Client: My target is a cyanobacterial NfeD-like C-terminal domain-containing protein: MTNTLATPKRITLFDHPGIAEVVRVISSTERGRVKFKASFWPARFYHPSQSDDCVLPTEQVTVVGIDGITLLVMPIHASAQIA

The starting design is a 64-residue minibinder: SSKKVDIDKIVKKFVDAIKNGAKEGEALAEIFSELAKEVPEEQQDELLDKFEEAYEKVIAEQES

Here is the predicted structure of the unmutated complex.
């Protein structure tokens, strides 16, 4: 069997990523909480297995999508070579 | 006080919206955001805890 689509996905990726402020630490193993569009949201990394780093309260993240009510985020400075 | 919002009422609206089809994606995010705007920032932690609990319970019932 080569089928990789056994279950419906719930993840929606946004066409236009947003910016959110972390208010509760986000780690590779634990969801955190961010402030995004004047509301608070649970948040987790979109790629949790790629880094052991955390994003701390007051830091910013890029909001790339959503899974249920949990925002999917990425570190904002993943490629800081531009400008 | 008149500034505090009835969290249970807001959570009930959220549950009703999920059961009526706003289960995922942008539809869910939009309903969540609209309801969260009715709640003062000081009540947001309580709201989010109850939203997460309610969402997981409803989705689990539908996927069982």
């Amino acid at each position: 069997m080569t089928n990789t689509l056994a279950t419906p996905k719930r993840i929606t990726l946004f066409d236009h990523p947003g910016i959110a402020e972390v208010v509760r630490v986000i780690s590779s193993t634990e969801r955190g909480r961010v402030k995004f569009k004047a509301s608070f949201w649970p948040a987790r990394f979109y790629h949790p297995s790629q880094s052991d780093d955390c994003v701390l309260p007051t830091e910013q993240v890029t909001v790339v999508g959503i899974d249920g009510i949990t925002l999917l985020v990425m570190p904002i400075h993943a490629s800081a070579q531009i400008a | 006080s008149s500034k505090k919002v009835d969290i249970d009422k807001i959570v009930k609206k959220f549950v009703d919206a999920i059961k009526n089809g706003a289960k995922e994606g942008e539809a869910l995010a939009e309903i969540f955001s609209e309801l969260a705007k009715e709640v003062p920032e000081e009540q947001q932690d309580e709201l989010l805890d109850k939203f997460e609990e309610a969402y997981e319970k409803v989705i689990a019932e539908q996927e069982s």

How does it sit?

Consultant: All structures and binding outcomes here are computed, not measured. On binder helix 2, Ala29, Phe32 and Ser33 cover target Trp41, while Leu28 and Phe32 meet target Ile69. Helix 3 runs across target Phe40, Pro42 and the Gly68–Ile69 loop, with its Glu41 and Asp45 forming salt bridges to target Lys35 and Arg33, respectively.

Client: The first round combines Leu28Ala, Phe32Thr and Glu63Asp in the binder. What happens?

Consultant: Leu28 starts against target Gly68 and Ile69, Phe32 against target Trp41 and Ile69, and Glu63 grazes target Arg10. Predicted binding is about the same. Ala28 and Thr32 both touch target Trp41 and Ile69, and binder Phe14 and Phe51 gain loop contacts, perhaps compensating for the lost bulk.

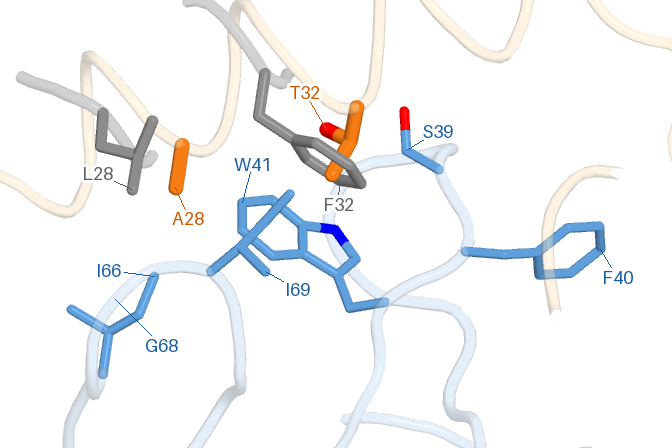
Phe32Thr and Leu28Ala near target Trp41 and Ile69, with old side chains gray, new ones orange and target residues blue. The close-ups each come from a single predicted structure, whose polar contacts are dashed; the description keeps to bonds found in a majority of the models.

Client: What about Asp45Ser?

Consultant: Asp45 pairs with target Arg33. The change is expected to leave binding much as it is. Serine hydrogen-bonds to that arginine, and binder Tyr55 and Glu56 pick up target Arg10, which may offset the missing charge.

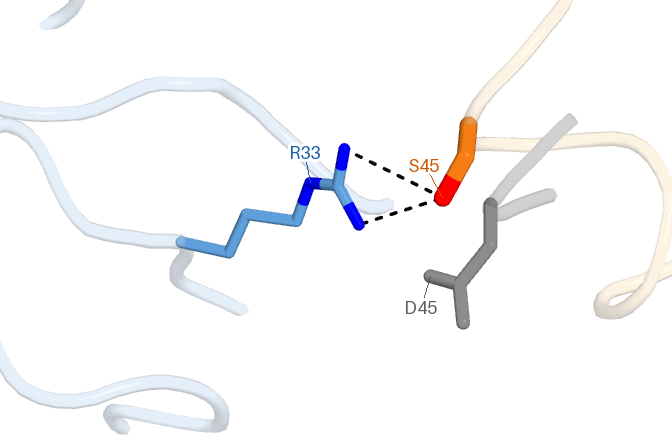
Asp45Ser beside target Arg33.

Client: And Ile59Leu?

Consultant: Ile59, on helix 3, only brushes target Arg10. No real difference in binding is predicted. Leucine makes no lasting contact, suggesting a peripheral position.

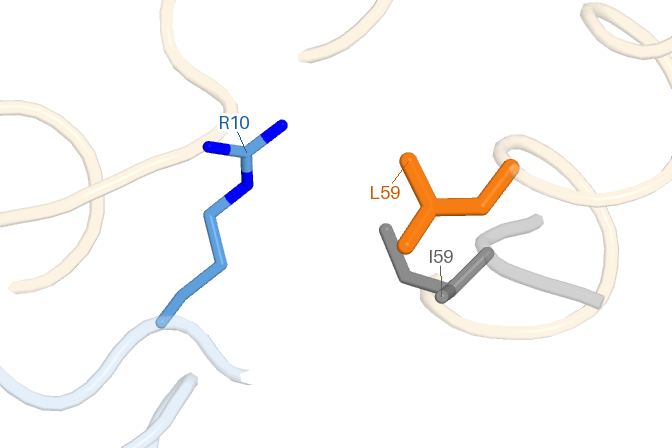
Ile59Leu with target Arg10.

Client: How does Ala36Lys fare?

Consultant: Ala36, on helix 2, just reaches target Ser39. Expected binding holds level. Lysine hydrogen-bonds to target Ser39 and the Phe40 backbone, but binder Gln44 leaves that phenylalanine, possibly cancelling the gain.

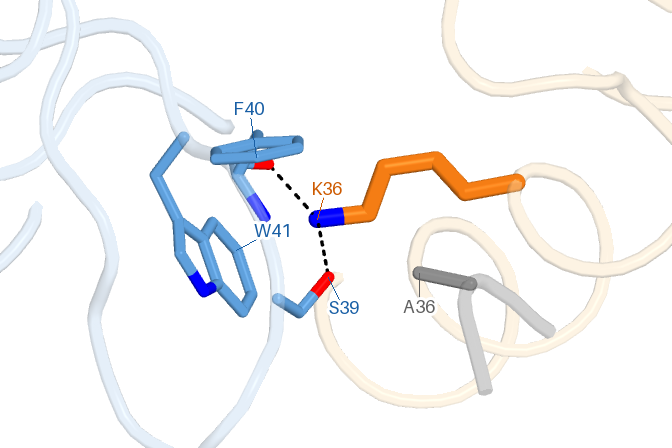
Ala36Lys near target Ser39 and Phe40.

Client: What does Leu28Val do?

Consultant: Leu28 rests on target Gly68 and Ile69. The variant is expected to be a comparable binder. Valine only skims those residues and target Trp41, so a long side chain seems dispensable here.

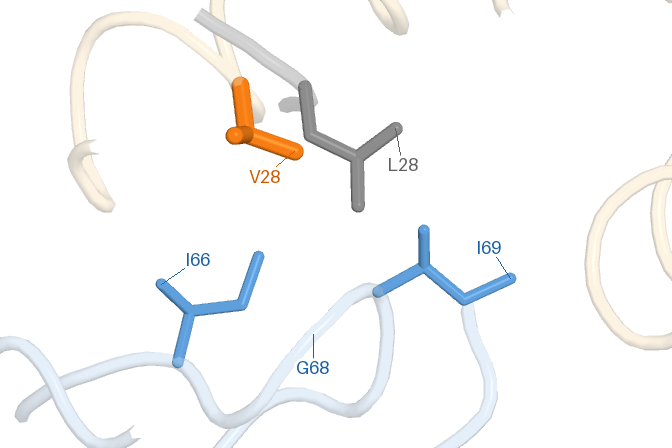
Leu28Val by target Gly68 and Ile69.

Client: And Glu56Gln?

Consultant: Glu56, on helix 3, has no consistent target partner. Predicted binding hardly moves, leaving the starting design as the baseline. Glutamine finds no partner either, so this charge probably matters little.

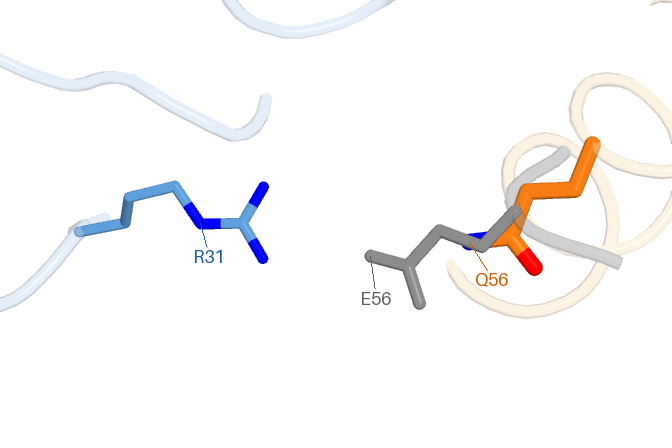
Glu56Gln with target Arg31.

Client: What about Leu48Val?

Consultant: Leu48, on helix 3, sits against target Arg33, Phe40 and Pro42. The change is predicted to improve binding and joins the baseline. Valine keeps those partners, while binder Gln44 gains a hydrogen bond to the target Phe40 backbone, and the binder's Asp45 backbone gains one to target Arg33. A shorter side chain may let the helix settle closer.

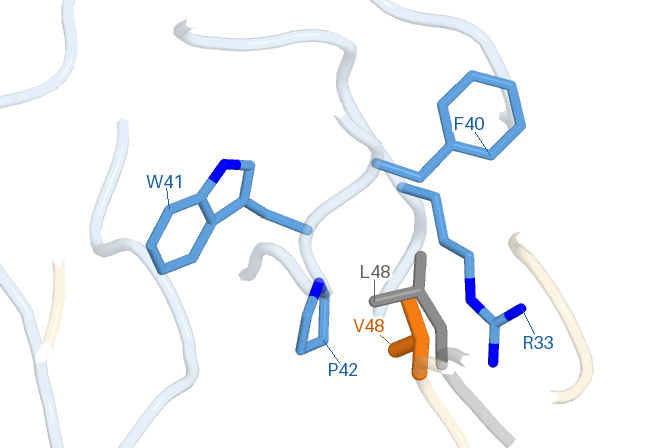
Leu48Val among target Arg33, Phe40 and Pro42.

Client: How does Gln44Tyr compare?

Consultant: Gln44 leans on target Phe40 and bonds to its backbone. The variant is expected to be a weaker binder. Tyrosine contacts target Arg33 and Phe40 and hydrogen-bonds to the target backbone at Phe40 and Trp41. However, binder Val48 loses target Arg33 and Phe40, and binder Asp45 loses its backbone bond. The ring apparently gains contacts at its neighbours' expense.

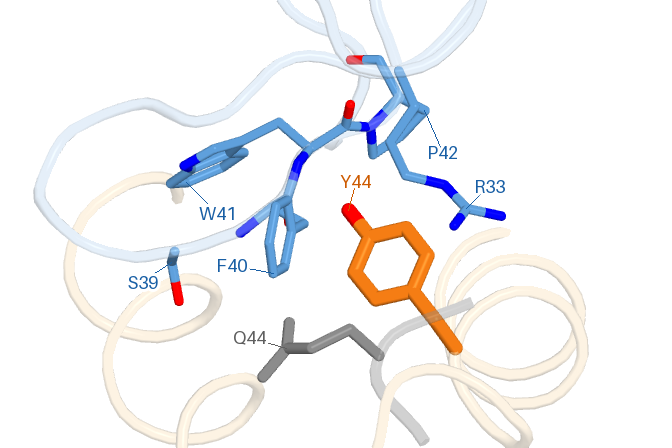
Gln44Tyr near target Arg33, Phe40 and Trp41.

Client: And Asp45His?

Consultant: Asp45 now forms salt bridges with target Arg24 and Arg33. Binding is predicted to stay similar, so aspartate remains. Histidine lies against both arginines and target Phe40 and hydrogen-bonds to Arg33, which gains a salt bridge from binder Glu52. As with serine, a hydrogen-bonding side chain seems sufficient.

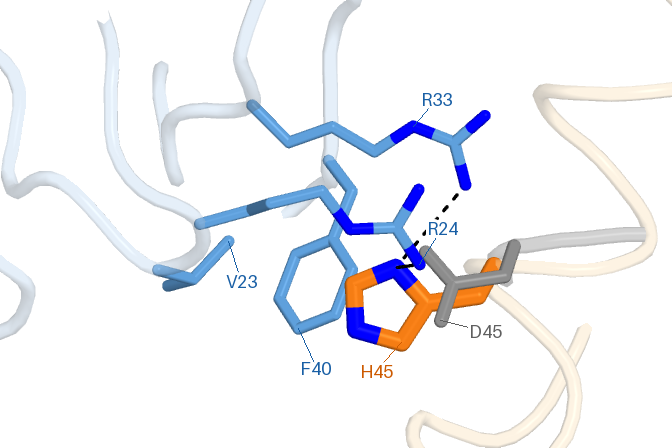
Asp45His beside target Arg24, Arg33 and Phe40.

Client: What comes of combining Glu24Arg, Glu41Ile and Glu52Asp?

Consultant: Glu24, in a loop, grazes target Lys9 and Arg10, and Glu41 touches target Phe40. Glu52 pairs with target Arg31 and lies against target Pro42 and Ile69. This round is predicted to impair binding severely. The variant cannot be placed reliably, so its contacts are unknown. Charge repulsion at 24 or shorter reach at 52 could contribute, but no change can be singled out.

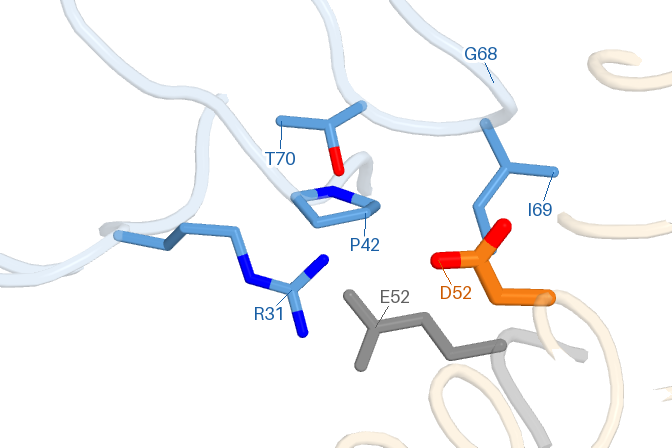
Glu52Asp with target Arg31, Pro42 and Ile69.

Client: What about Val48Phe?

Consultant: Val48 meets target Arg33, Phe40 and Pro42. A weaker binder is expected. Phenylalanine keeps Arg33 and Pro42 but loses Phe40, which also loses its contact with binder Glu41 and its hydrogen bond with binder Gln44. With valine ahead of both leucine and phenylalanine, space here looks limited.

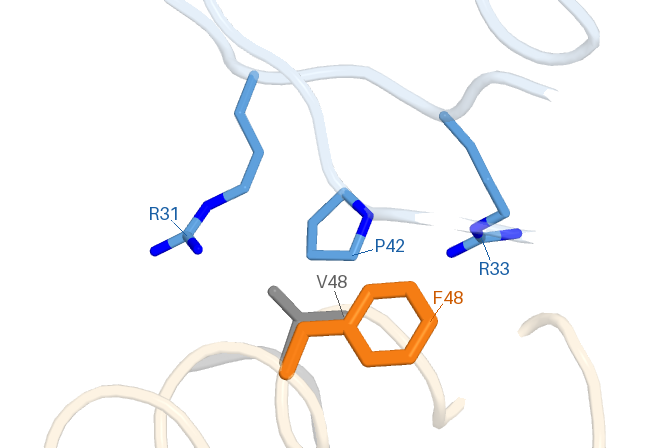
Val48Phe near target Arg33 and Pro42, with the old binder laid onto the new pose.

Client: And Tyr55Leu?

Consultant: Tyr55, on helix 3, covers target Gly68 and Ile69. The variant is expected to be a far weaker binder. No trustworthy placement emerges to explain why, though a flat ring plausibly fits the exposed backbone at a glycine better than branched leucine does.

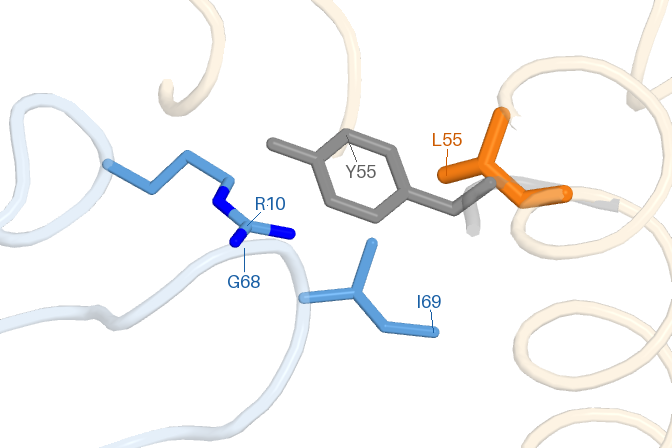
Tyr55Leu near target Gly68 and Ile69, with the variant laid onto the earlier design's pose.

Client: How does Ala29Phe do?

Consultant: Ala29 touches only target Trp41. This change is predicted to improve binding and is carried forward with Val48. The ring reaches target Phe14, Phe36, Trp41, Ile66 and Leu71, probably filling a hydrophobic hollow that alanine leaves open.

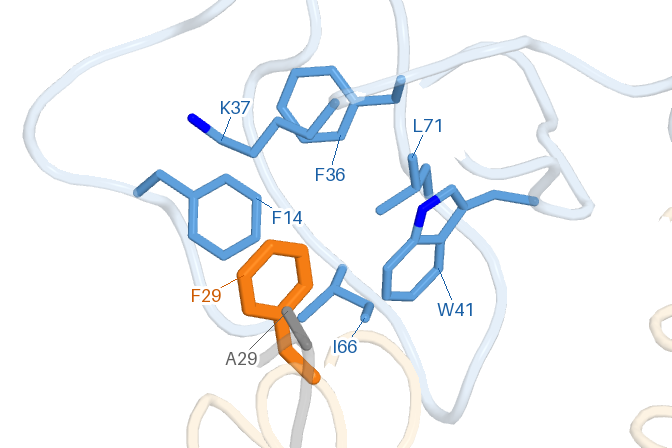
Ala29Phe among target Phe14, Phe36, Trp41, Ile66 and Leu71.

Client: What about Glu24Gln, Gly25Met and Phe32Trp together?

Consultant: In this baseline, Glu24 has no stable partner, Gly25 on helix 2 skims target Thr12 and Ile66, and Phe32 contacts target Trp41, Pro42 and Ile69. The combination is predicted to impair binding. Gln24 stays unengaged and Met25 meets target Ile66, but Trp32 keeps only target Trp41, and binder Leu28 leaves the target loop. Added bulk at either 25 or 32 may displace helix 2.

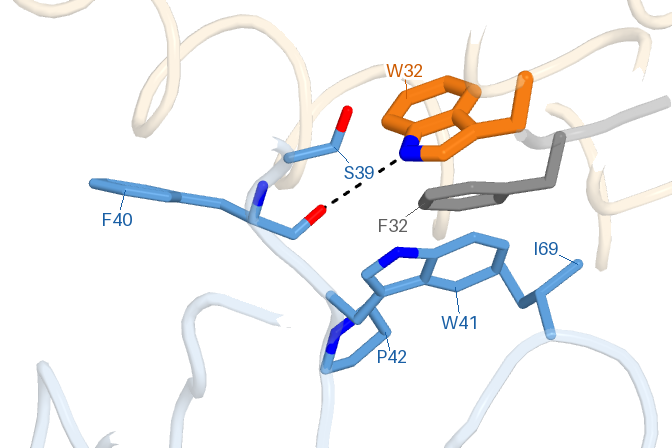
Phe32Trp beside target Trp41, Pro42 and Ile69.

Client: And Glu26Leu, Ser33Thr and Gln62Leu?

Consultant: Glu26 and Gln62 currently lack steady contacts, and Ser33 only brushes target Trp41. A stronger binder is expected, so all three enter the baseline. Leu26, on helix 2, settles against target Thr12 and Phe14, while Thr33 remains marginal and Leu62 unengaged. Extended nonpolar packing is a plausible reason, although the round isolates none of the changes.

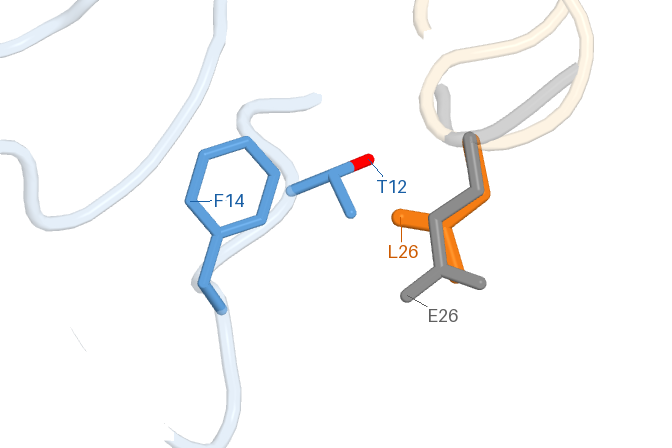
Glu26Leu by target Thr12 and Phe14.

Client: What does Gly25Ala do?

Consultant: Gly25 lightly touches target Thr12 and Ile66. The change is predicted to impair binding greatly. Alanine merely grazes those residues and target Arg10, yet binder Leu28 loses target Gly68 and Ile69, and binder Phe32 also loses that isoleucine. Even a methyl group may shift helix 2, consistent with the round containing Met25.

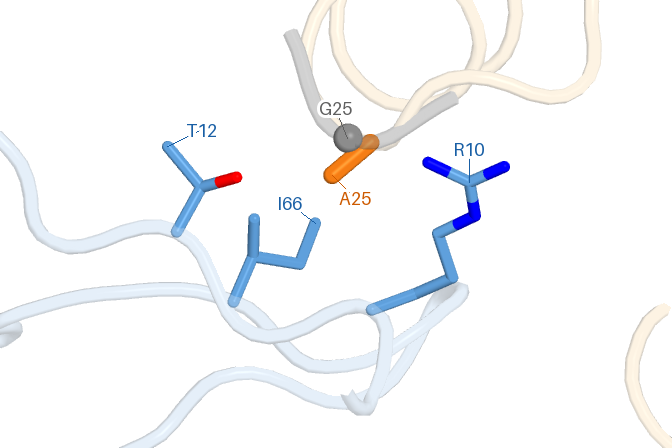
Gly25Ala near target Arg10, Thr12 and Ile66.

Client: Which design comes out best overall?

Consultant: The one carrying Glu26Leu, Ala29Phe, Ser33Thr, Leu48Val and Gln62Leu, which has a confidently modelled interface and is expected to be a far stronger binder than the start: SSKKVDIDKIVKKFVDAIKNGAKEGLALFEIFTELAKEVPEEQQDELVDKFEEAYEKVIAELES

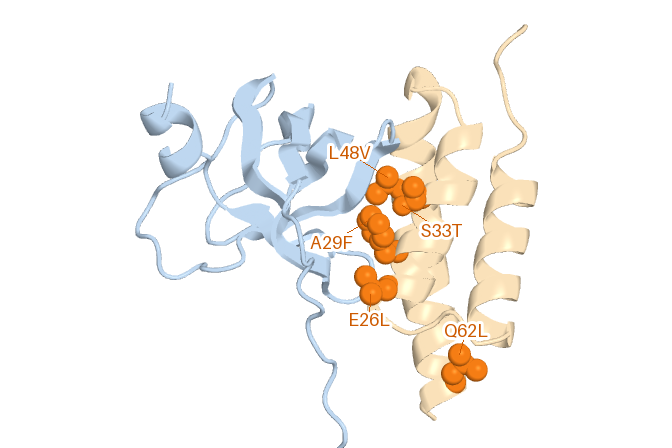
The final complex, with the target pale blue, the binder pale orange and side chains differing from the start as orange spheres.

Client: So what does this target want from a binder?

Consultant: The predictions favor a nonpolar face on helix 2: Phe29 in the hydrophobic patch around target Trp41, probably helped by Leu26 against target Phe14. Binder Leu28 and Phe32 cover target Ile69, though both tolerate smaller replacements in the starting design.

On helix 3, they favor compact Val48, Gln44 bonding to the target Phe40 backbone, and aromatic Tyr55 over target Gly68 and Ile69. The binder's acidic Glu41, Asp45, Asp49 and Glu52 complement the target's Arg24, Arg31, Arg33 and Lys35, although position 45 also accepts serine or histidine.

They also favor keeping binder Gly25 and avoiding aromatic bulk at 44 and 48, leucine at 55, and the combination of Glu24Arg, Glu41Ile and Glu52Asp. Tryptophan at 32 is suspect, but appears only alongside other changes.